# Fitting a nanobody to an acidic, partly oily surface

How does a binder grip exposed hydrophobic side chains when charged carboxylates lie on either side of them? That is the problem posed by this site on a YueH-like protein from Salinicoccus. The binder is a 112-residue nanobody (VHH), and both chains are numbered sequentially, without antibody numbering.

Target: MLQIQTSINDARMPVFIFPHEERNTYIVSIPDMNFSLEYSRALTEADQAEEIVLHLFNVMDEAACEAVARDITRATSTK

Starting binder: EVQLVESGGGLVQAGGSLRLSCVASGITISDHYLAWYRQPPGNERDWVATIGSRRTAYADSVKGRFTVSRDNAKNTLYLQMNSLEPEDTATYYCWDFRNQIWGQGTLVTVSS

Modelled complex:
């Protein structure tokens, strides 16, 4: 499990990233936003980022969604 | 001025199909995240689907039955609704994320 910090509206928030080996997915949780998402690890990095944005947009503005998605995909690509 | 205009709503029998359109002006739809929402009578507005540049995401309740697409030449977003159920009865809205602009909605009624 990975844990990172991300910035949303100038507040730093923990993001929890769980690699699910059997399903070949990541499970992402942002508890402070009451957000969770499961998506395929087989997607390209760009497609993973867009999948995250497509589910975040209703809780934050577009720039924030893209920044959070980059933080998450950057963390998973460095492993 | 950004404007979104939905059309294609109506009365349809359960199990039927309907295609909704959302014509955009003031934006180029291929450059924007666009979404469909619906508001059942007496309820809150619920997310249905979002389309980005390469991917589309769907609410679990509509996966496999609804498909979002767009025609960039007509600057139009579509929602193809198949296997309609009475629970799909709602006013359907398109929404542009960047400008935070809603269309005026189109009513879909699914009868049993």
């Amino acid at each position: 499990m990975l844990q990172i910090q991300t910035s949303i509206n100038d507040a730093r928030m923990p993001v929890f990233i769980f690699p699910h080996e059997e399903r070949n997915t990541y499970i992402v949780s942002i508890p402070d936003m009451n957000f969770s998402l499961e998506y395929s690890r087989a997607l390209t990095e760009a497609d993973q980022a867009e999948e995250i944005v497509l589910h975040l947009f209703n809780v934050m503005d577009e720039a924030a969604c893209e920044a959070v998605a980059r933080d998450i995909t950057r963390a998973t690509s460095t492993k | 001025e950004v404007q979104l205009v939905e059309s294609g709503g109506g009365l349809v029998q359960a199990g039927g199909s309907l295609r909704l359109s959302c014509v955009a002006s003031g934006i180029t739809i291929s450059d924007h995240y666009l979404a469909w929402y619906r508001q059942p009578p007496g309820n809150e507005r619920d997310w249905v689907a979002t389309i980005g540049s390469r991917r589309t995401a769907y609410a679990d309740s509509v996966k496999g039955r609804f498909t979002v697409s767009r025609d960039n030449a007509k600057n139009t977003l579509y929602l193809q609704m198949n296997s309609l159920e009475p629970e799909d009865t709602a006013t359907y809205y398109c929404w542009d994320f960047r400008n935070q602009i809603w269309g005026q909605g189109t009513l879909v009624t699914v009868s049993s």

All structures and binding outcomes here come from computation, not measurement.

The target presents helical Val53 and Leu54 and a loop residue, Phe57, flanked by Asp47, Glu50 and Glu51 on one side and Asp61 and Glu62 on the other. The binder's CDR2 meets the first acidic group and its CDR3 the second. Each mutant is made from the baseline, the best design so far, and compared with it.

## Mutant 1: R54L

The binder's Arg54, in CDR2, forms a salt bridge with target Asp47, and packs against Glu50 while making a backbone hydrogen bond to it. True or false: with R54L, the binder no longer binds as well as the baseline.

Prediction: False; it binds about as well, and the baseline stays. Leucine keeps the backbone bond and lies against target Ala46, Asp47 and Glu50. The salt bridge appears dispensable, perhaps because packing replaces it.

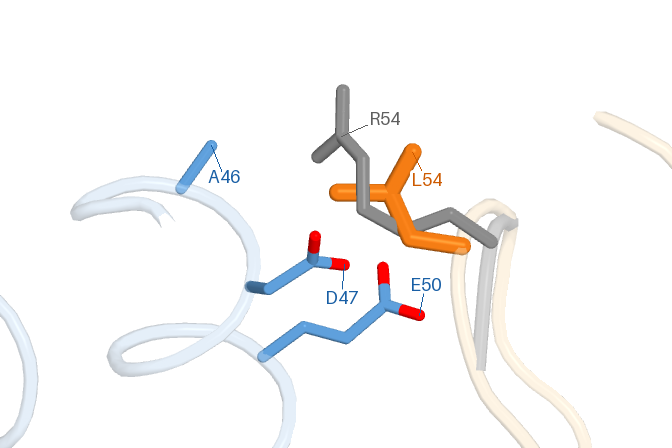
R54L beside target Ala46, Asp47 and Glu50, with the old side chain gray, the new one orange and target residues blue. These views use one predicted model apiece and draw its polar contacts as dashes; the text counts only contacts that most of the models share.

## Mutant 2: Y33W+L34M

In CDR1, the binder's Tyr33 rests on target Glu50, Val53, Leu54 and Glu62, while its Leu34 makes no steady contact. Would Y33W+L34M be a gain or a loss for binding?

Prediction: A large loss, and the pair is dropped. No reliable binding pose emerges. Tryptophan may crowd the interface, or methionine may disturb the loop's support.

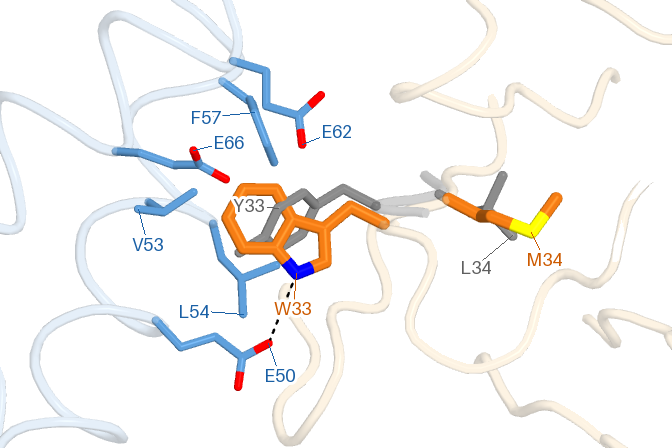
Y33W+L34M with target Glu50, Val53, Leu54, Phe57, Glu62 and Glu66.

## Mutant 3: F97G

The binder's Phe97, in CDR3, covers target Phe57, Asp61, Glu62 and Cys65. What is the effect of F97G on binding?

Prediction: Neutral, so the baseline stands. Glycine only grazes target Phe57 and Glu62. Elsewhere, binder Trp47 gains contact with target Asn58 and binder Ala57 with target His55, which may offset the missing ring.

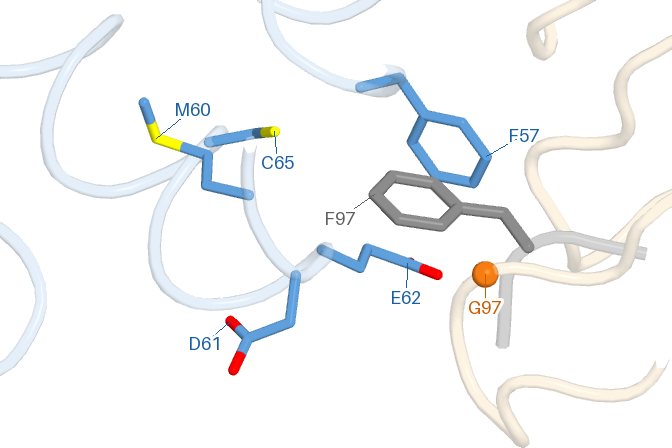
F97G with target Phe57, Met60, Asp61, Glu62 and Cys65.

## Mutant 4: Y33S+S53L+F97K

Binder Tyr33 and Phe97 supply aromatic packing, and binder Ser53 hydrogen-bonds to target Glu50. What is the verdict on Y33S+S53L+F97K?

Prediction: Detrimental, and none is kept. The model finds no convincing pose. Removing two rings and a hydroxyl partner for Glu50 together may cost too much, though no single mutation can be blamed.

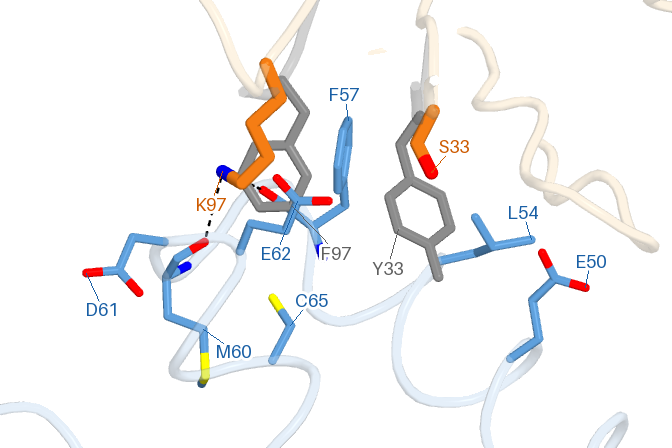
F97K and Y33S with target Glu50, Leu54, Phe57, Asp61 and Glu62, among others.

## Mutant 5: G52W+R54K+F97E

Binder Gly52 brushes target Glu50 and Leu54, binder Arg54 pairs with target Asp47, and binder Phe97 lies against target Asp61 and Glu62. How does G52W+R54K+F97E affect complex formation?

Prediction: It is strongly disfavored, and the baseline remains. The pose is too uncertain to read. Plausibly, tryptophan is too bulky so near the helix, or the new glutamate repels the target's acids.

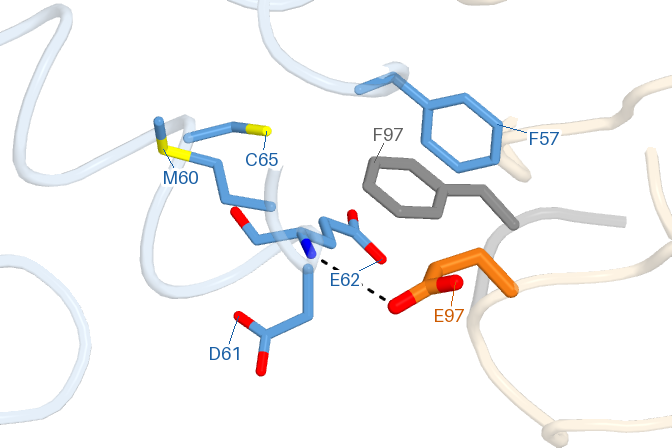
F97E with target Phe57, Met60, Asp61, Glu62 and Cys65.

## Mutant 6: T50V+G52S+S53Y

Binder Thr50 contacts target Leu54 and Phe57, while the binder's Gly52 skims target Glu50 and its Ser53 hydrogen-bonds there. True or false: T50V+G52S+S53Y weakens binding.

Prediction: False; binding is about equal, and the baseline is retained. Valine preserves threonine's packing. The new Tyr53 leans on target Glu50 without hydrogen bonds, but the new Ser52 supplies one and touches target Leu54, suggesting an even trade.

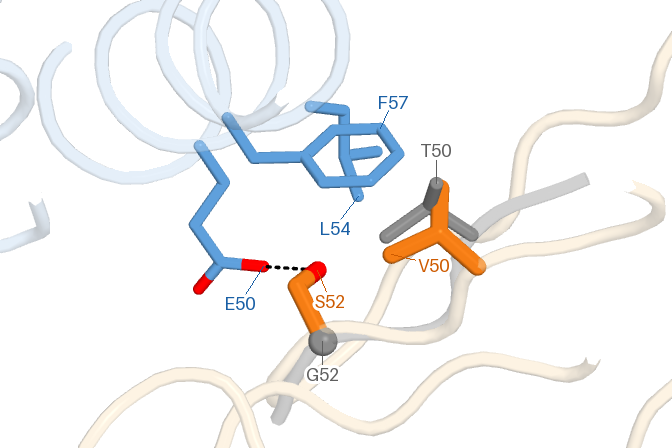
T50V and G52S with target Glu50, Leu54 and Phe57.

## Mutant 7: F97L

Binder Phe97 spans target Phe57, Asp61, Glu62 and Cys65. Is F97L a gain or a loss?

Prediction: Neither, so phenylalanine stays. Leucine reaches only target Phe57 and Glu62. Together with the glycine mutant, this suggests that the phenyl ring contributes little overall.

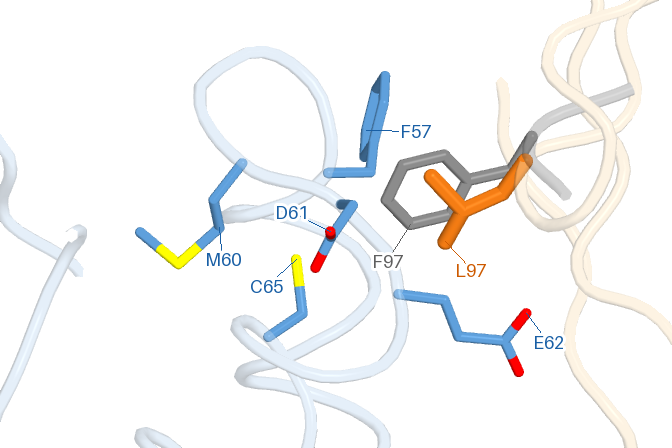
F97L with target Phe57, Met60, Asp61, Glu62 and Cys65.

## Mutant 8: Y33R

Binder Tyr33 lies across target Val53 and Leu54, between Glu50 and Glu62. What does Y33R do to binding?

Prediction: Neutral, and it is not adopted. Arginine keeps the hydrophobic contacts and forms salt bridges with target Glu50, Glu62 and Glu66. However, binder residues 53 to 55 lose hydrogen bonds to Glu50, which may cancel the benefit.

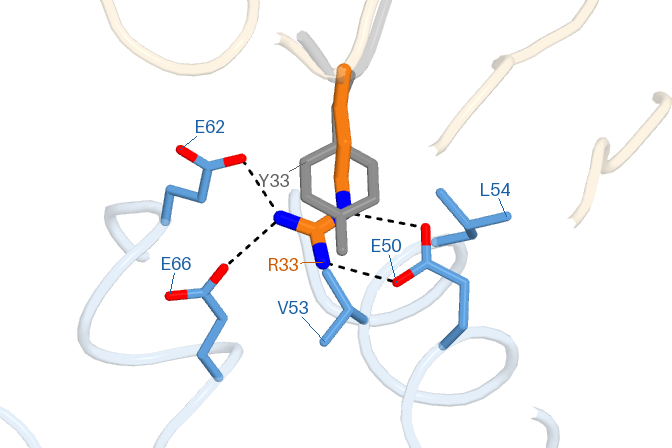
Y33R with target Glu50, Val53, Leu54, Glu62 and Glu66.

## Mutant 9: A35L+A57Y

Binder Ala35 touches target Phe57, and binder Ala57 touches target Leu54. What is the verdict on A35L+A57Y?

Prediction: Detrimental, so both are discarded. No dependable pose is found. Enlarging two small residues that already touch the target may hold the surfaces apart.

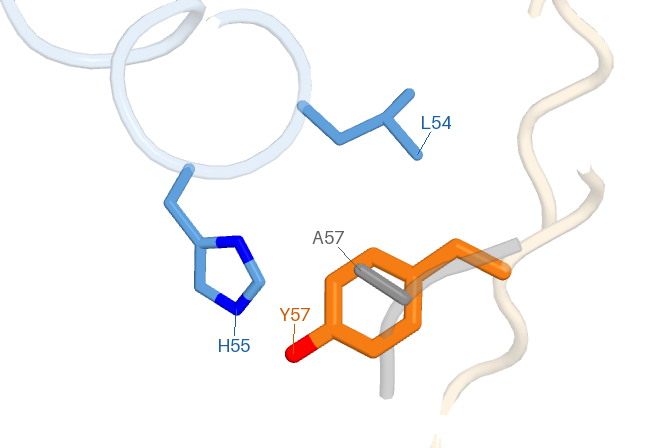
A57Y with target Leu54 and His55.

## Mutant 10: A57V+F97W

Binder Ala57 meets target Leu54, while binder Phe97 sits against target Phe57, Asp61, Glu62 and Cys65. What does A57V+F97W do to complex formation?

Prediction: It is favored, and this mutant becomes the baseline. Valine stays on target Leu54, while tryptophan keeps phenylalanine's contacts and extends to target Val53. Fuller hydrophobic coverage is a likely reason, though either mutation could be responsible.

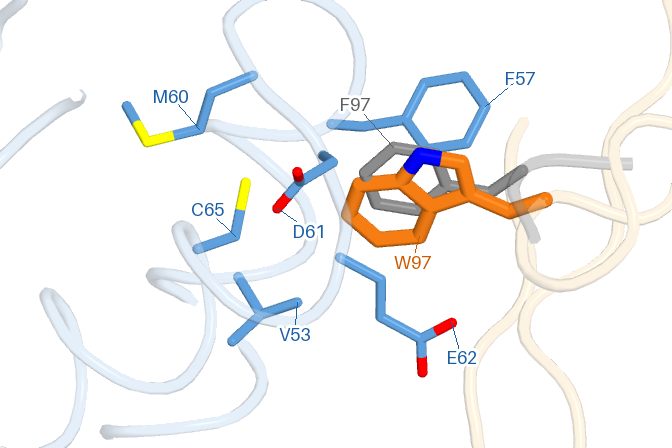
F97W with target Val53, Phe57, Met60, Asp61, Glu62 and Cys65.

## Mutant 11: G52A

Binder Gly52 makes only glancing contact with target Glu50 and Leu54. True or false: with G52A, the binder falls short of the baseline.

Prediction: True; it binds less well, so glycine stays. Alanine packs against both residues, but binder Ala35, Tyr37 and Trp95 all lose target Phe57. The methyl group may shift the binder without offering the hydrogen bond that serine made in mutant 6.

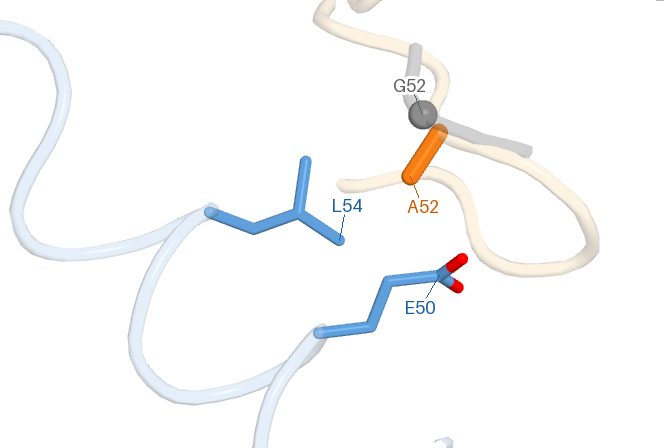
G52A with target Glu50 and Leu54.

## Mutant 12: T56S

The binder's Thr56, in CDR2, lightly touches target Leu54. Would T56S be a gain or a loss?

Prediction: A gain, and it joins the baseline. Serine touches Leu54 just as lightly, while binder Arg55 recovers a contact with target Asp47 lost in mutant 10. The loop may settle better without the methyl group, but the contacts explain little.

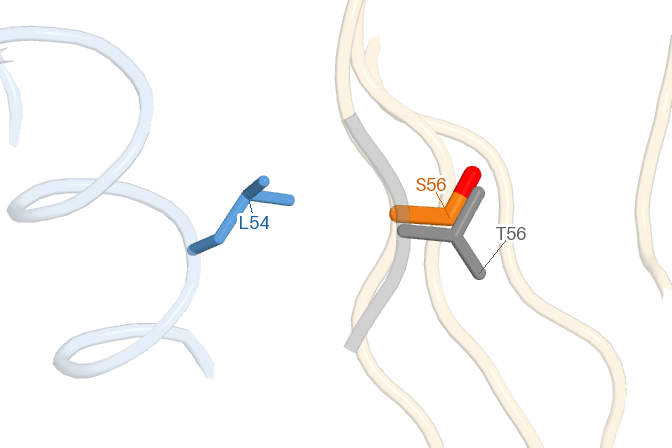
T56S with target Leu54.

## Mutant 13: S53R+V57L+Y58S

Binder Ser53 hydrogen-bonds to target Glu50, binder Val57 rests on target Leu54, and binder Tyr58 has no steady partner. What is the effect of S53R+V57L+Y58S?

Prediction: Positive, and all three are carried forward. Arg53 keeps only the backbone bond, Leu57 reaches target His55 as well as Leu54, and Ser58 remains out of contact. Binder Trp95 also gains target Asn58. Wider packing and extra positive charge near an acidic surface could both help.

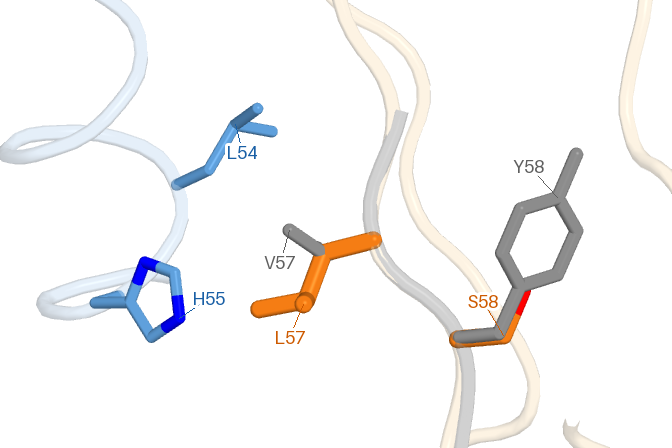
V57L and Y58S with target Leu54 and His55.

## Mutant 14: R53P+S58Y+W97L

Binder Arg53 makes a backbone bond to target Glu50, and binder Ser58 has no lasting contact. Binder Trp97 covers target Val53, Phe57, Asn58, Asp61, Glu62 and Cys65. What is the verdict on R53P+S58Y+W97L?

Prediction: Strongly detrimental, and the baseline holds. Proline, lacking a backbone NH, merely packs on target Glu50, and the restored tyrosine finds no partner. Leucine retains only target Phe57 and Glu62. A constrained CDR2 and reduced CDR3 coverage may both contribute.

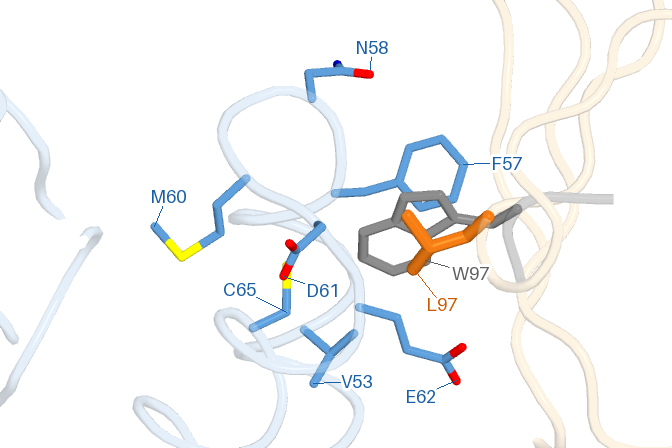
W97L with target Val53, Phe57, Asn58, Met60, Asp61, Glu62 and Cys65.

## Mutant 15: W95I

The binder's Trp95, in CDR3, lies against target Phe57 and Asn58. How does W95I affect complex formation?

Prediction: It is disfavored, so tryptophan remains. Isoleucine makes no steady target contact, and binder Trp97 loses target Asn58 too. Hydrophobicity alone seems insufficient here without the reach of the indole ring.

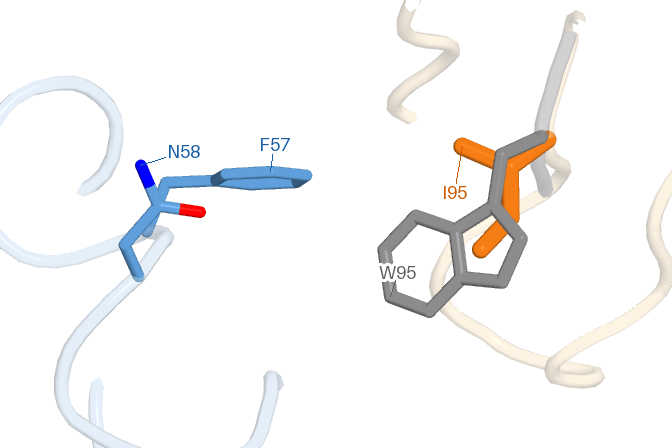
W95I with target Phe57 and Asn58.

## Mutant 16: R54H+L57Y+W97N

Binder Arg54 forms a salt bridge with target Asp47, binder Leu57 contacts target Leu54 and His55, and binder Trp97 spreads over the region around target Phe57. True or false: R54H+L57Y+W97N binds less well than the baseline.

Prediction: True, and it is set aside. Histidine hydrogen-bonds to Asp47 and tyrosine keeps leucine's partners, but asparagine touches only target Phe57. Binder Ala35, Tyr37 and Trp47 all lose that ring, although binder Tyr33 gains it. Poorer enclosure of the ring is a plausible cause.

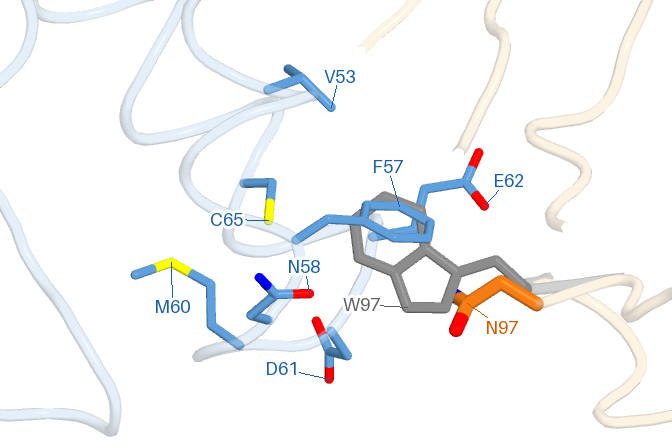
W97N with target Val53, Phe57, Asn58, Met60, Asp61, Glu62 and Cys65.

## What does this target want from a binder?

The best design is mutant 13, which carries S53R+T56S+A57L+Y58S+F97W relative to the start. It is predicted to bind far better than the starting binder, with a confidently modelled interface.

Final binder: EVQLVESGGGLVQAGGSLRLSCVASGITISDHYLAWYRQPPGNERDWVATIGRRRSLSADSVKGRFTVSRDNAKNTLYLQMNSLEPEDTATYYCWDWRNQIWGQGTLVTVSS

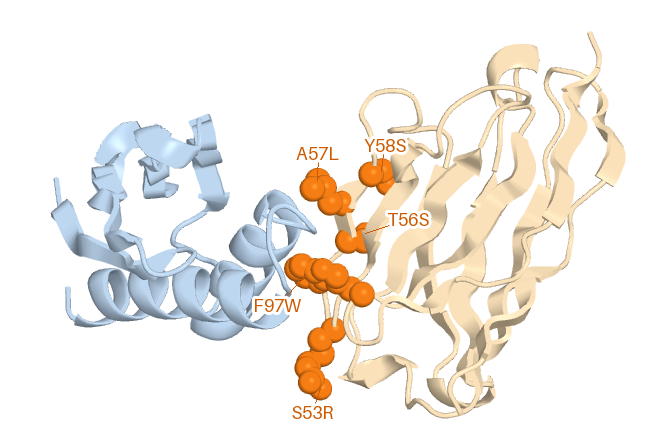
The final complex, with the target pale blue, the binder pale orange and side chains that differ from the start as orange spheres.

The predictions favor enclosing target Phe57 with the binder's small Ala35 and Thr50 and its aromatic Tyr37, Trp47, Trp95 and Trp97. Of these, Trp95 has the most direct support, since replacing it alone weakens predicted binding. Target Leu54 is covered by binder Tyr33, Thr50 and a medium-sized aliphatic residue at 57.

Along the acidic helix, the favored CDR2 has glycine at 52, serine at 56 and arginines at 53 to 55, which make backbone hydrogen bonds to target Glu50. Binder Arg54, Arg55 and Arg98 pair with target Asp47, Glu51 and Glu62, respectively. Yet removing the Arg54 salt bridge or adding new ones at binder position 33 changes predicted binding little.

The predictions argue against alanine at binder position 52 and isoleucine at 95. More tentatively, because they appear only in combinations, they discourage tryptophan at 33 or 52, leucine at 35, proline at 53, tyrosine at 57, and charged or small polar residues at 97. Above all, they favor keeping the packing around target Phe57 intact.